A nanobody against a Bacteroidota metallophosphoesterase

The target is a metallophosphoesterase from Bacteroidota, possibly a single domain of it: MIEKFLATEYKKRTYEFILTPGGFLTFDFPNNLQYDLDIAKAEKQSVSSLQKEANSGIASFFNNLNPTTFKRLKETADYFTIGIDGFNPTNYQLIELVAVYDLKKGKVISWTGKFYPTEGQKKDLIKINDLDTHFIELNNQRIVILGCHDLNVFSPRGQATANPHGWKKQLADRFKTQCKKFKPEIILQHPHTTDTPNIWNLAWRTVEKEMPNVKHFASGIKYYNRNGVRGDIDKVLEKTKRET

The starting nanobody, numbered sequentially like the target, is: QVQLVESGGGSVQAGGSLRLSCAASGYTPSILLMGWFRQAPGKEREGVAALYVISGKAYYADSVKGRFTVSLDNAKNTVYLQMNSLKPEDTALYYCAASRSSSLPLFDPDNYDYWGQGTQVTVSA

Here is the predicted structure of the unmutated complex.
């Protein structure tokens, strides 16, 4: 039952994912990164240190999981894609990571994260600047993994700015160029909450038009609040799902 | 599946140059990250250079920056490591590696799915 809440539709396929929302797990920045981390100067070493802390959080999650539930999870899917957020408790700095967990190997096999910040996050988000980290091949399927607002890269509204030479336009163009080279078949999105379905539908229609190899879109829209209440996310997911 | 075949190793005097090649065969769309590693006797295997296949962006260990250059010939599915200004401490067995994922950290050997047999580079004083 619970194993299906984030699953995409895998009609007549052997390949299976379970997706979480963004922020499914959280961690605090380790002490050595709380006071002097300059986002403009954040190095790959700093991102790697945050990934290590996130990985410890994922390990703790599975170590504390009921063994019967964990066994059922491994029987249901090959991969678990996990949204995990790091917060600096001393300021507003954050990182929004997505881990690909191989359920058979019992470990994370790939890391990426949000690269396309909201307006309010421009100076606080530690972005995943290596856009290549969004691409992975699993079970001979070419997969793009997106963070929360990364789908908006494809929205006509997100590209239609008054500044065609602005950094967001350039970032979006670089990512779209890399996607066209990669020729993805599956896109997995990890939003924290339900955005308006119309904005997502515009982005997905652009993907469908410009990337004809994409046959499946899936979104881990579900976000657990502190009471564990799930919204009506399955209806939104069905409304916006694309099918081949 | 993917097979990696290295060539171009050998002996050279300090200050000299060598070019290593790594030919990849199999279905190339499955390779997203190429890396060069080296292992000197009695030492741990260490990353030297890495290249993202889709973007072409390259990264280097601090010890080789400015001296080594990694490049990709997509037409030949071949990755090169141009090694200039070689030093005796560059003496090692050099490995080509490849991954179906482009995940950080780039110099963690556990991020690579496929490995070549290695080619020896010896730099005399």
């Amino acid at each position: 039952m619970i194993e299906k809440f984030l699953a995409t539709e895998y009609k007549k396929r052997t390949y299976e994912f379970i997706l979480t929302p963004g922020g499914f797990l959280t961690f605090d920045f380790p002490n050595n990164l709380q006071y002097d981390l300059d986002i403009a100067k954040a190095e790959k070493q700093s991102v790697s240190s945050l990934q290590k802390e996130a990985n410890s959080g994922i390990a703790s999650f599975f170590n504390n999981l009921n063994p019967t539930t964990f066994k059922r999870l491994k029987e249901t899917a090959d991969y678990f894609t996990i949204g995990i957020d790091g917060f600096n408790p001393t300021n507003y700095q954050l990182i929004e990571l997505v881990a690909v967990y191989d359920l058979k190997k019992g470990k994370v096999i790939s890391w990426t994260g949000k690269f396309y910040p909201t307006e309010g996050q421009k100076k606080d988000l530690i972005k995943i600047n290596d856009l290549d980290t969004h691409f992975i091949e699993l079970n001979n399927q070419r997969i793009v993994i997106l963070g929360c607002h990364d789908l908006n890269v494809f929205s006509p509204r997100g590209q239609a700015t008054a500044n065609p030479h602005g950094w967001k336009k350039q970032l979006a163009d670089r990512f779209k160029t890399q996607c066209k080279k990669f020729k993805p078949e599956i896109i997995l999105q990890h939003p924290h909450t339900t955005d308006t379905p119309n904005i997502w539908n515009l982005a997905w229609r652009t993907v469908e038009k410009e990337m004809p190899n994409v046959k499946h879109f899936a979104s881990g829209i579900k976000y657990y609040n502190r009471n564990g209440v799930r919204g009506d996310i399955d209806k939104v997911l069905e409304k916006t799902k694309r099918e081949t | 599946q993917v097979q990696l075949v290295e060539s171009g190793g050998g002996s050279v005097q300090a200050g000299g140059s060598l070019r290593l090649s790594c030919a990849a065969s199999g279905y190339t769309p499955s390779i997203l990250l190429m890396g060069w590693f080296r292992q000197a006797p009695g030492k741990e295997r260490e990353g030297v250079a890495a290249l993202y296949v889709i973007s072409g962006k390259a990264y280097y260990a601090d010890s080789v920056k400015g001296r080594f250059t990694v490049s990709l010939d997509n037409a030949k599915n071949t990755v090169y490591l141009q090694m200039n200004s070689l030093k005796p401490e560059d003496t090692a067995l050099y490995y080509c590696a490849a991954s179906r994922s482009s995940s950080l950290p780039l110099f963690d050997p556990d991020n690579y799915d496929y490995w070549g047999q290695g080619t020896q580079v010896t730099v005399s004083a």

Every structure and every change in binding here is computed, and none is measured.

The first trial changes S to R at binder position 103, in CDR3. Predicted binding falls sharply from the baseline, the best design so far. The serine rests against target S110 and hydrogen-bonds to the backbone of target W111. With arginine no reliable complex emerges, which suggests that a long, charged side chain does not fit here.

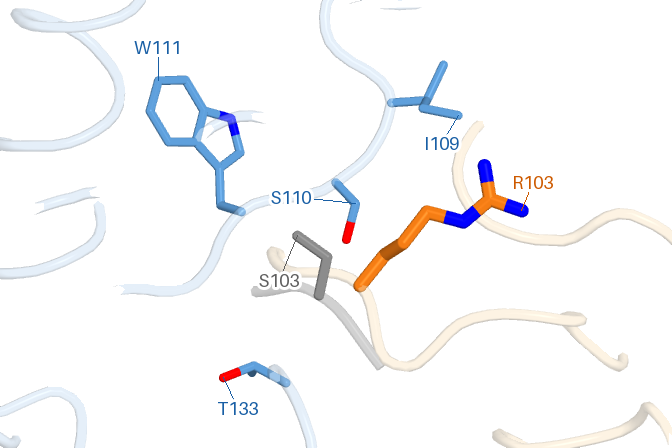
S to R at position 103 near target I109, S110 and W111, with the old side chain gray, the new one orange and target residues blue. These views use one predicted model apiece and draw its polar contacts as dashes; some don't hold up in repeat predictions, and the text doesn't count them.

The second trial changes L to I at position 106 and N to Y at position 111, both in CDR3. The model reports improved binding, and both edits enter the baseline. Neither residue at 106 holds a steady contact, nor does the asparagine. The tyrosine, however, lies against target V108, I109 and W111 and hydrogen-bonds to Q51 and W111. Binder S102 and L104 also gain backbone bonds to target F135 and W111. The ring is the likelier contributor, though the edits are not separated.

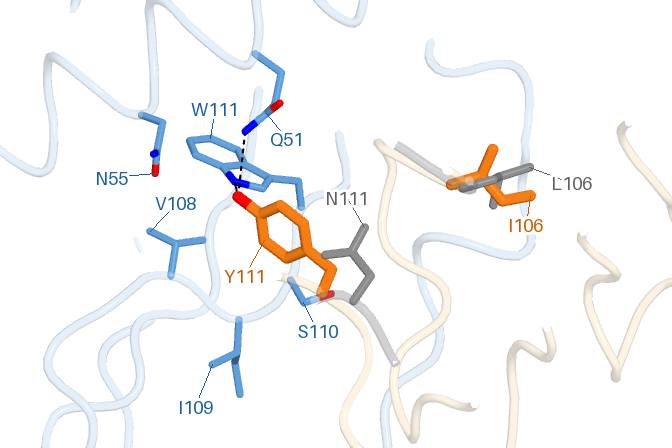
L to I at position 106 and N to Y at position 111, with target Q51, V108, I109 and W111.

Next comes P to G at position 105 in CDR3. This binder is predicted to hold the target better than the baseline, and the glycine is kept. Both residues only graze target Q51, while binder Y52 newly packs against target T133. Removing proline's ring may let the loop settle more comfortably.

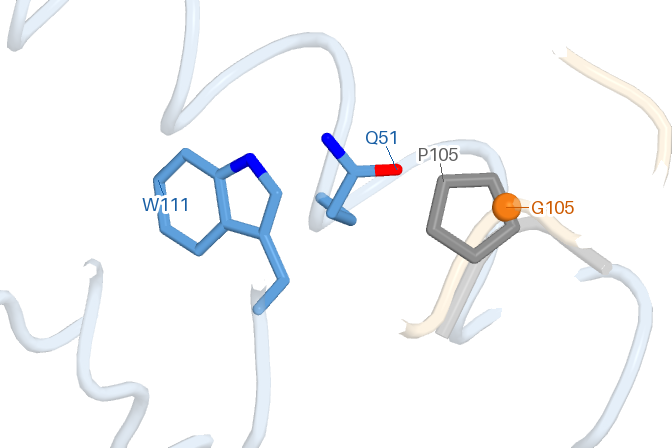
P to G at position 105, with target Q51 and W111.

The fourth trial changes Y to A at position 59 in CDR2 and S to G at position 101 in CDR3. Computed binding goes down, and the baseline stands. Alanine loses the tyrosine's packing against target K44 and D130 and its hydrogen bond to D130. Glycine gives up the serine's bond to the target I109 backbone and only brushes F135 and I136. Either loss could be responsible.

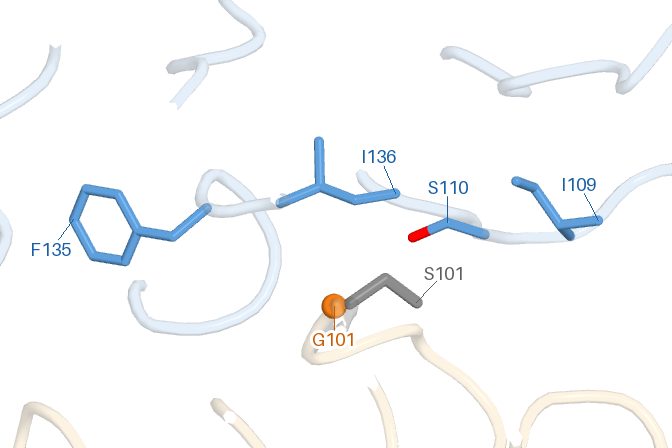
S to G at position 101, with target I109, S110, F135 and I136.

For S to D at position 103 with I to L at position 106, the model gives severely impaired binding, and neither edit is kept. Aspartate preserves the serine's contacts and leucine reaches target K44, but binder L104 loses its backbone bond to target W111, and binder Y52 leaves T133. A charge in the close quarters of 103 may be costly, although that edit is not isolated.

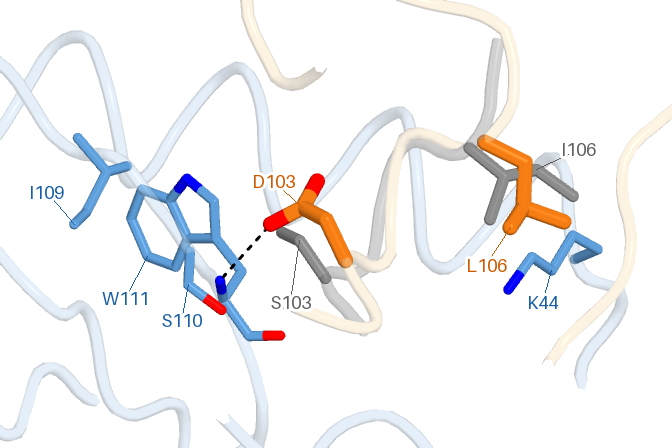
S to D at position 103 and I to L at position 106, with target K44, S110 and W111.

The binder bearing S to G at position 55, in CDR2, is expected to bind about as well as the baseline, which is retained. The hydroxyl's bond to target D132 disappears, as does binder K57's salt bridge to target D130. The backbone bond to D132 survives and binder I54 adds another, perhaps in compensation.

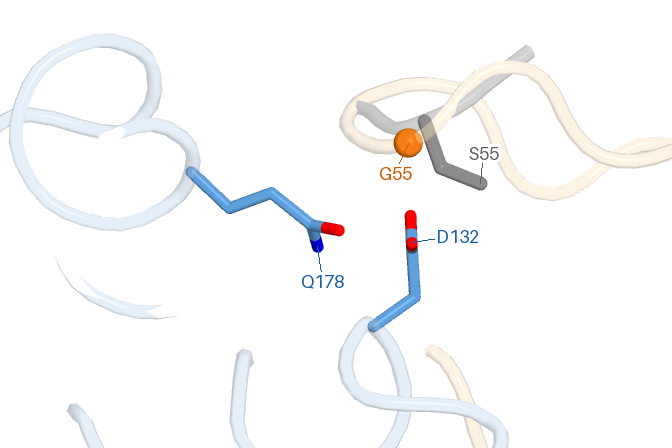
S to G at position 55, with target D132 and Q178.

The seventh trial changes S to T at position 101 and Y to N at position 111. Predicted binding declines, so both are dropped. Threonine packs against target S110 and I136 but lacks the serine's bond to the I109 backbone. Asparagine keeps none of the tyrosine's contacts with target Q51, I109 and W111. This fits a useful role for the tyrosine without proving it.

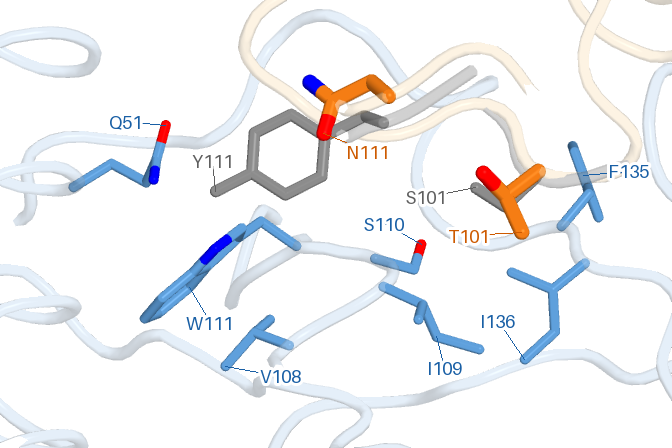
S to T at position 101 and Y to N at position 111, with target Q51, I109, W111 and I136.

With I to V at position 106, modelled binding is essentially unaltered, and isoleucine stays. Neither side chain touches the target steadily, so one methyl group presumably matters little.

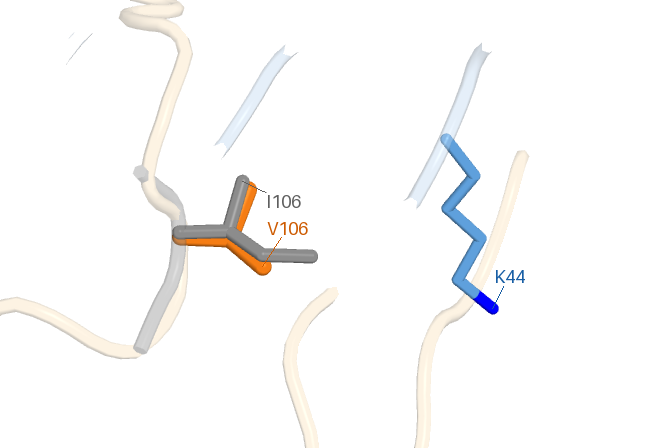
I to V at position 106, with target K44.

The binder with S to G at position 102, in CDR3, is predicted to bind better and becomes the baseline. Glycine loses the serine's packing against target D132 but keeps the backbone-to-backbone bond with F135, and binder I54 gains a backbone bond to D132. Having no side chain may let the loop sit closer to the target.

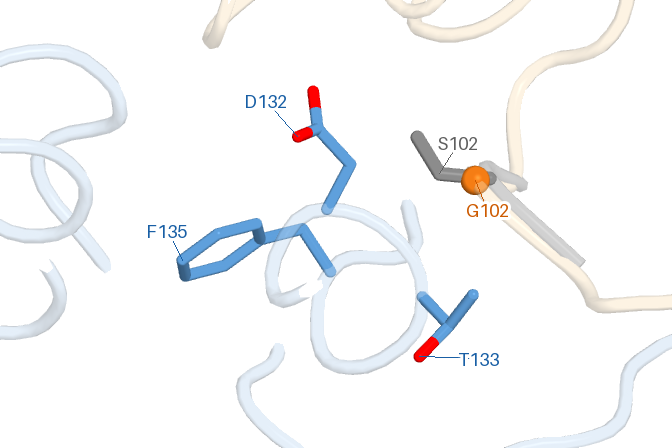
S to G at position 102, with target D132, T133 and F135.

The tenth trial changes G to N at position 102 and G to H at position 105. Computed binding drops steeply, and both glycines remain. Asparagine bonds to target S110, W111, D132 and F135, and histidine reaches target S48 and K52. Meanwhile binder S30 loses its backbone bond to target E137, and binder S101 and S103 lose contacts with target S110. The added bulk may displace the loop, outweighing the new contacts.

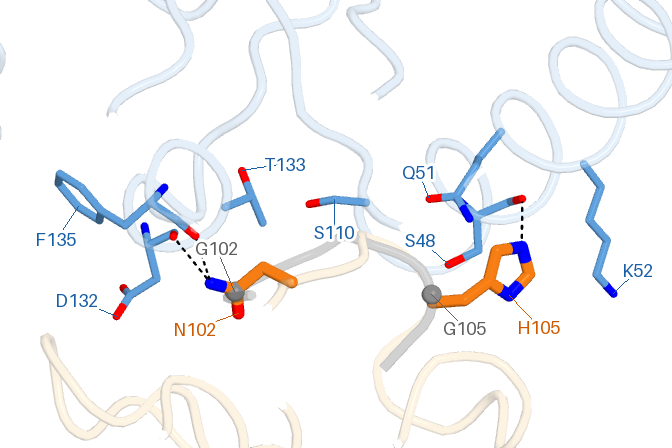
G to N at position 102 and G to H at position 105, with target S48, K52, S110, D132 and F135.

For Y to H at position 52 and I to H at position 54, both in CDR2, the model reports greatly impaired binding, and the pair is discarded. Of the tyrosine's partners, target D130, D132 and T133, histidine keeps only D132. The isoleucine packs among target F135, Q178, K181 and F182, whereas its replacement touches only F182. A polar ring probably suits that largely greasy patch poorly, though either edit could contribute.

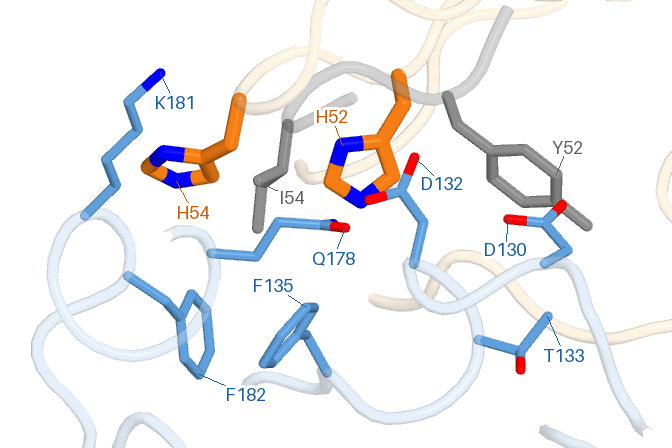
Y to H at position 52 and I to H at position 54, with target D130, D132, F135 and F182.

The binder bearing Y to E at position 52 and G to A at position 102 is expected to bind far worse than the baseline and is set aside. No dependable arrangement is found, so the causes are uncertain. Glutamate would put negative charge beside target D130 and D132, and alanine might crowd the backbone pairing with F135.

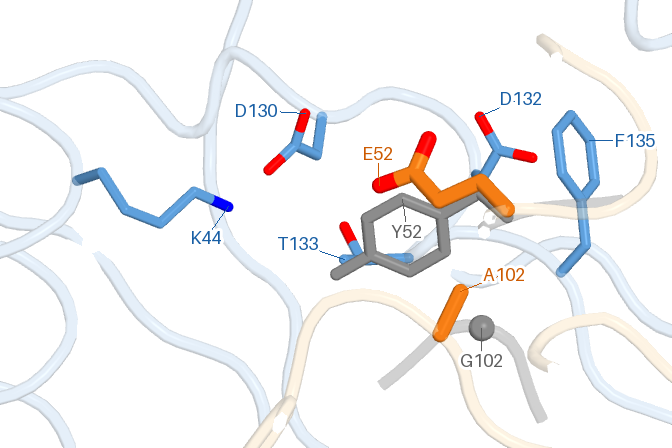
Y to E at position 52 and G to A at position 102, laid onto the earlier design's pose, with target D130, D132 and F135.

After P to E at position 29, in CDR1, predicted binding stays about level, and the edit is not adopted. Proline only skims target E137, and glutamate makes no lasting contact. Binder S30 loses its hydrogen bonds to E137 while binder R100 gains packing there, apparently at little net cost.

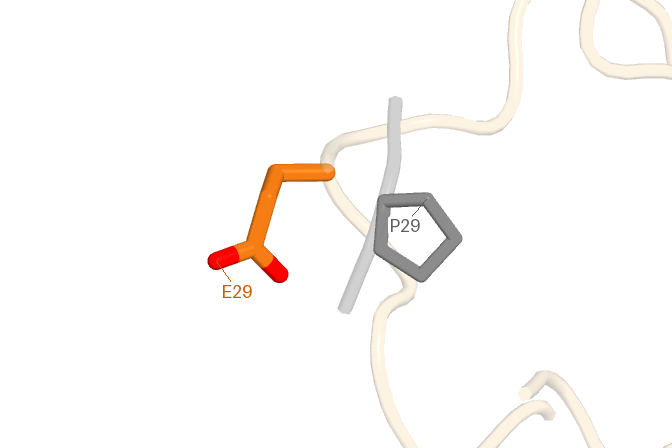
P to E at position 29, with the old binder laid onto the new pose and no target residue near enough to draw.

For L to E at position 104, in CDR3, the model gives roughly unchanged binding, and leucine stays. Glutamate keeps the backbone bond to target W111 and the packing against V47, W111, I128 and T133, but loses Q51 and T112. It forms a salt bridge with target K44 while approaching the like-charged D130, effects that may cancel.

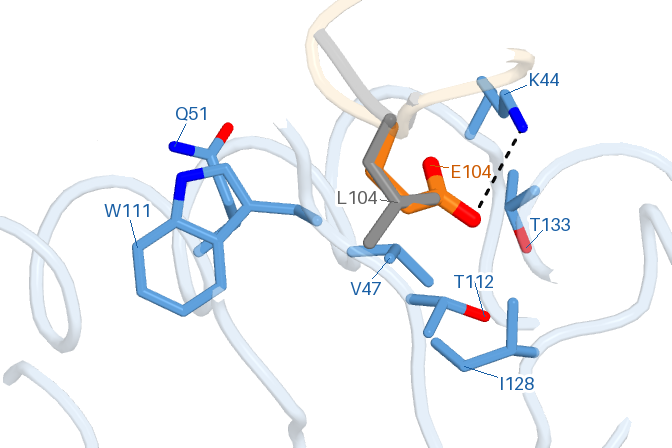
L to E at position 104, with target K44, V47, W111 and I128.

The binder with G to E at position 102 and S to T at position 103 is predicted to bind much worse, leaving the baseline in place. The model cannot dock it with confidence. Both edits add bulk where the loop meets the backbone of target F135 and W111, so crowding is a plausible cause.

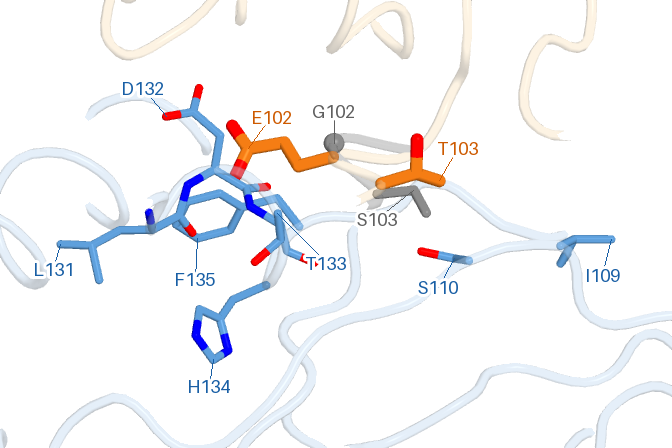
G to E at position 102 and S to T at position 103, laid onto the earlier design's pose, with target S110, D132 and F135.

The sixteenth trial changes G to T at position 102 and Y to N at position 111. Computed binding plunges, no trustworthy complex forms, and neither edit is kept. The same edit at 111 accompanied a milder decline earlier, which casts suspicion on a branched side chain beside target F135.

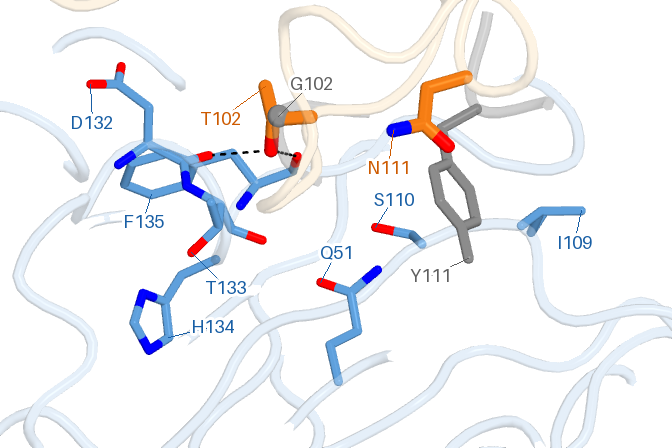
G to T at position 102 and Y to N at position 111, with target Q51, I109, D132 and F135.

For R to K at position 100 in CDR3 and Y to K at position 111, modelled binding is about the same, and the baseline holds. Binder K100 keeps the backbone pairing with target E137. Binder K111 retains only packing against target I109, and binder D110 loses its bond to target K107. The contacts do not explain why these losses cost so little.

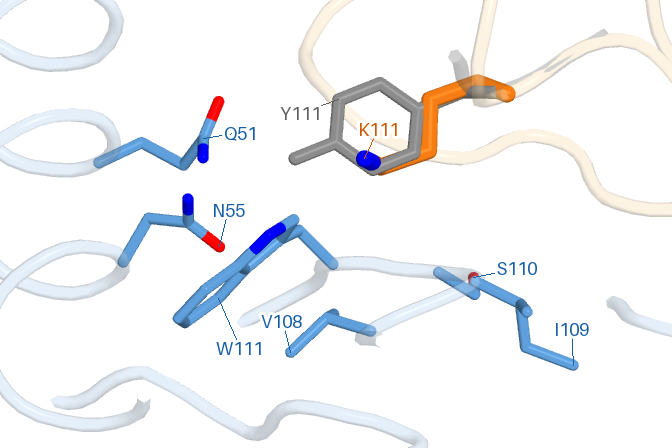
Y to K at position 111, with target Q51, V108, I109 and W111.

The best design carries S to G at position 102, P to G at 105, L to I at 106 and N to Y at 111. It is predicted to bind far better than the starting nanobody, with a confidently modelled interface.

Its sequence is: QVQLVESGGGSVQAGGSLRLSCAASGYTPSILLMGWFRQAPGKEREGVAALYVISGKAYYADSVKGRFTVSLDNAKNTVYLQMNSLKPEDTALYYCAASRSGSLGIFDPDYYDYWGQGTQVTVSA

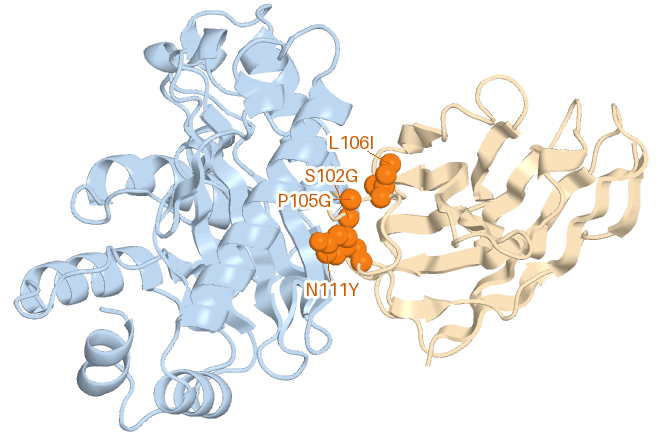
The final complex, with the target pale blue, the binder pale orange and side chains that differ from the start as orange spheres.

The predictions favor a CDR3 whose backbone at positions 100, 102 and 104 pairs with target E137, F135 and W111. They prefer glycine at 102 and 105 and serine at 103, with serine at 101 also worth keeping. Tyrosine at 111 covers target V108, I109 and W111, though lysine is tolerated alongside lysine at 100. Position 104 accepts leucine or glutamate, and positions 29, 55 and 106 show some freedom.

In CDR2, the predictions favor tyrosines at 52 and 59 beside target D130 and hydrophobic isoleucine at 54 against F135 and F182, although this evidence comes from paired edits. They argue against added bulk at 102, bulk or charge at 103, and a negative charge at 52 facing the target's aspartates.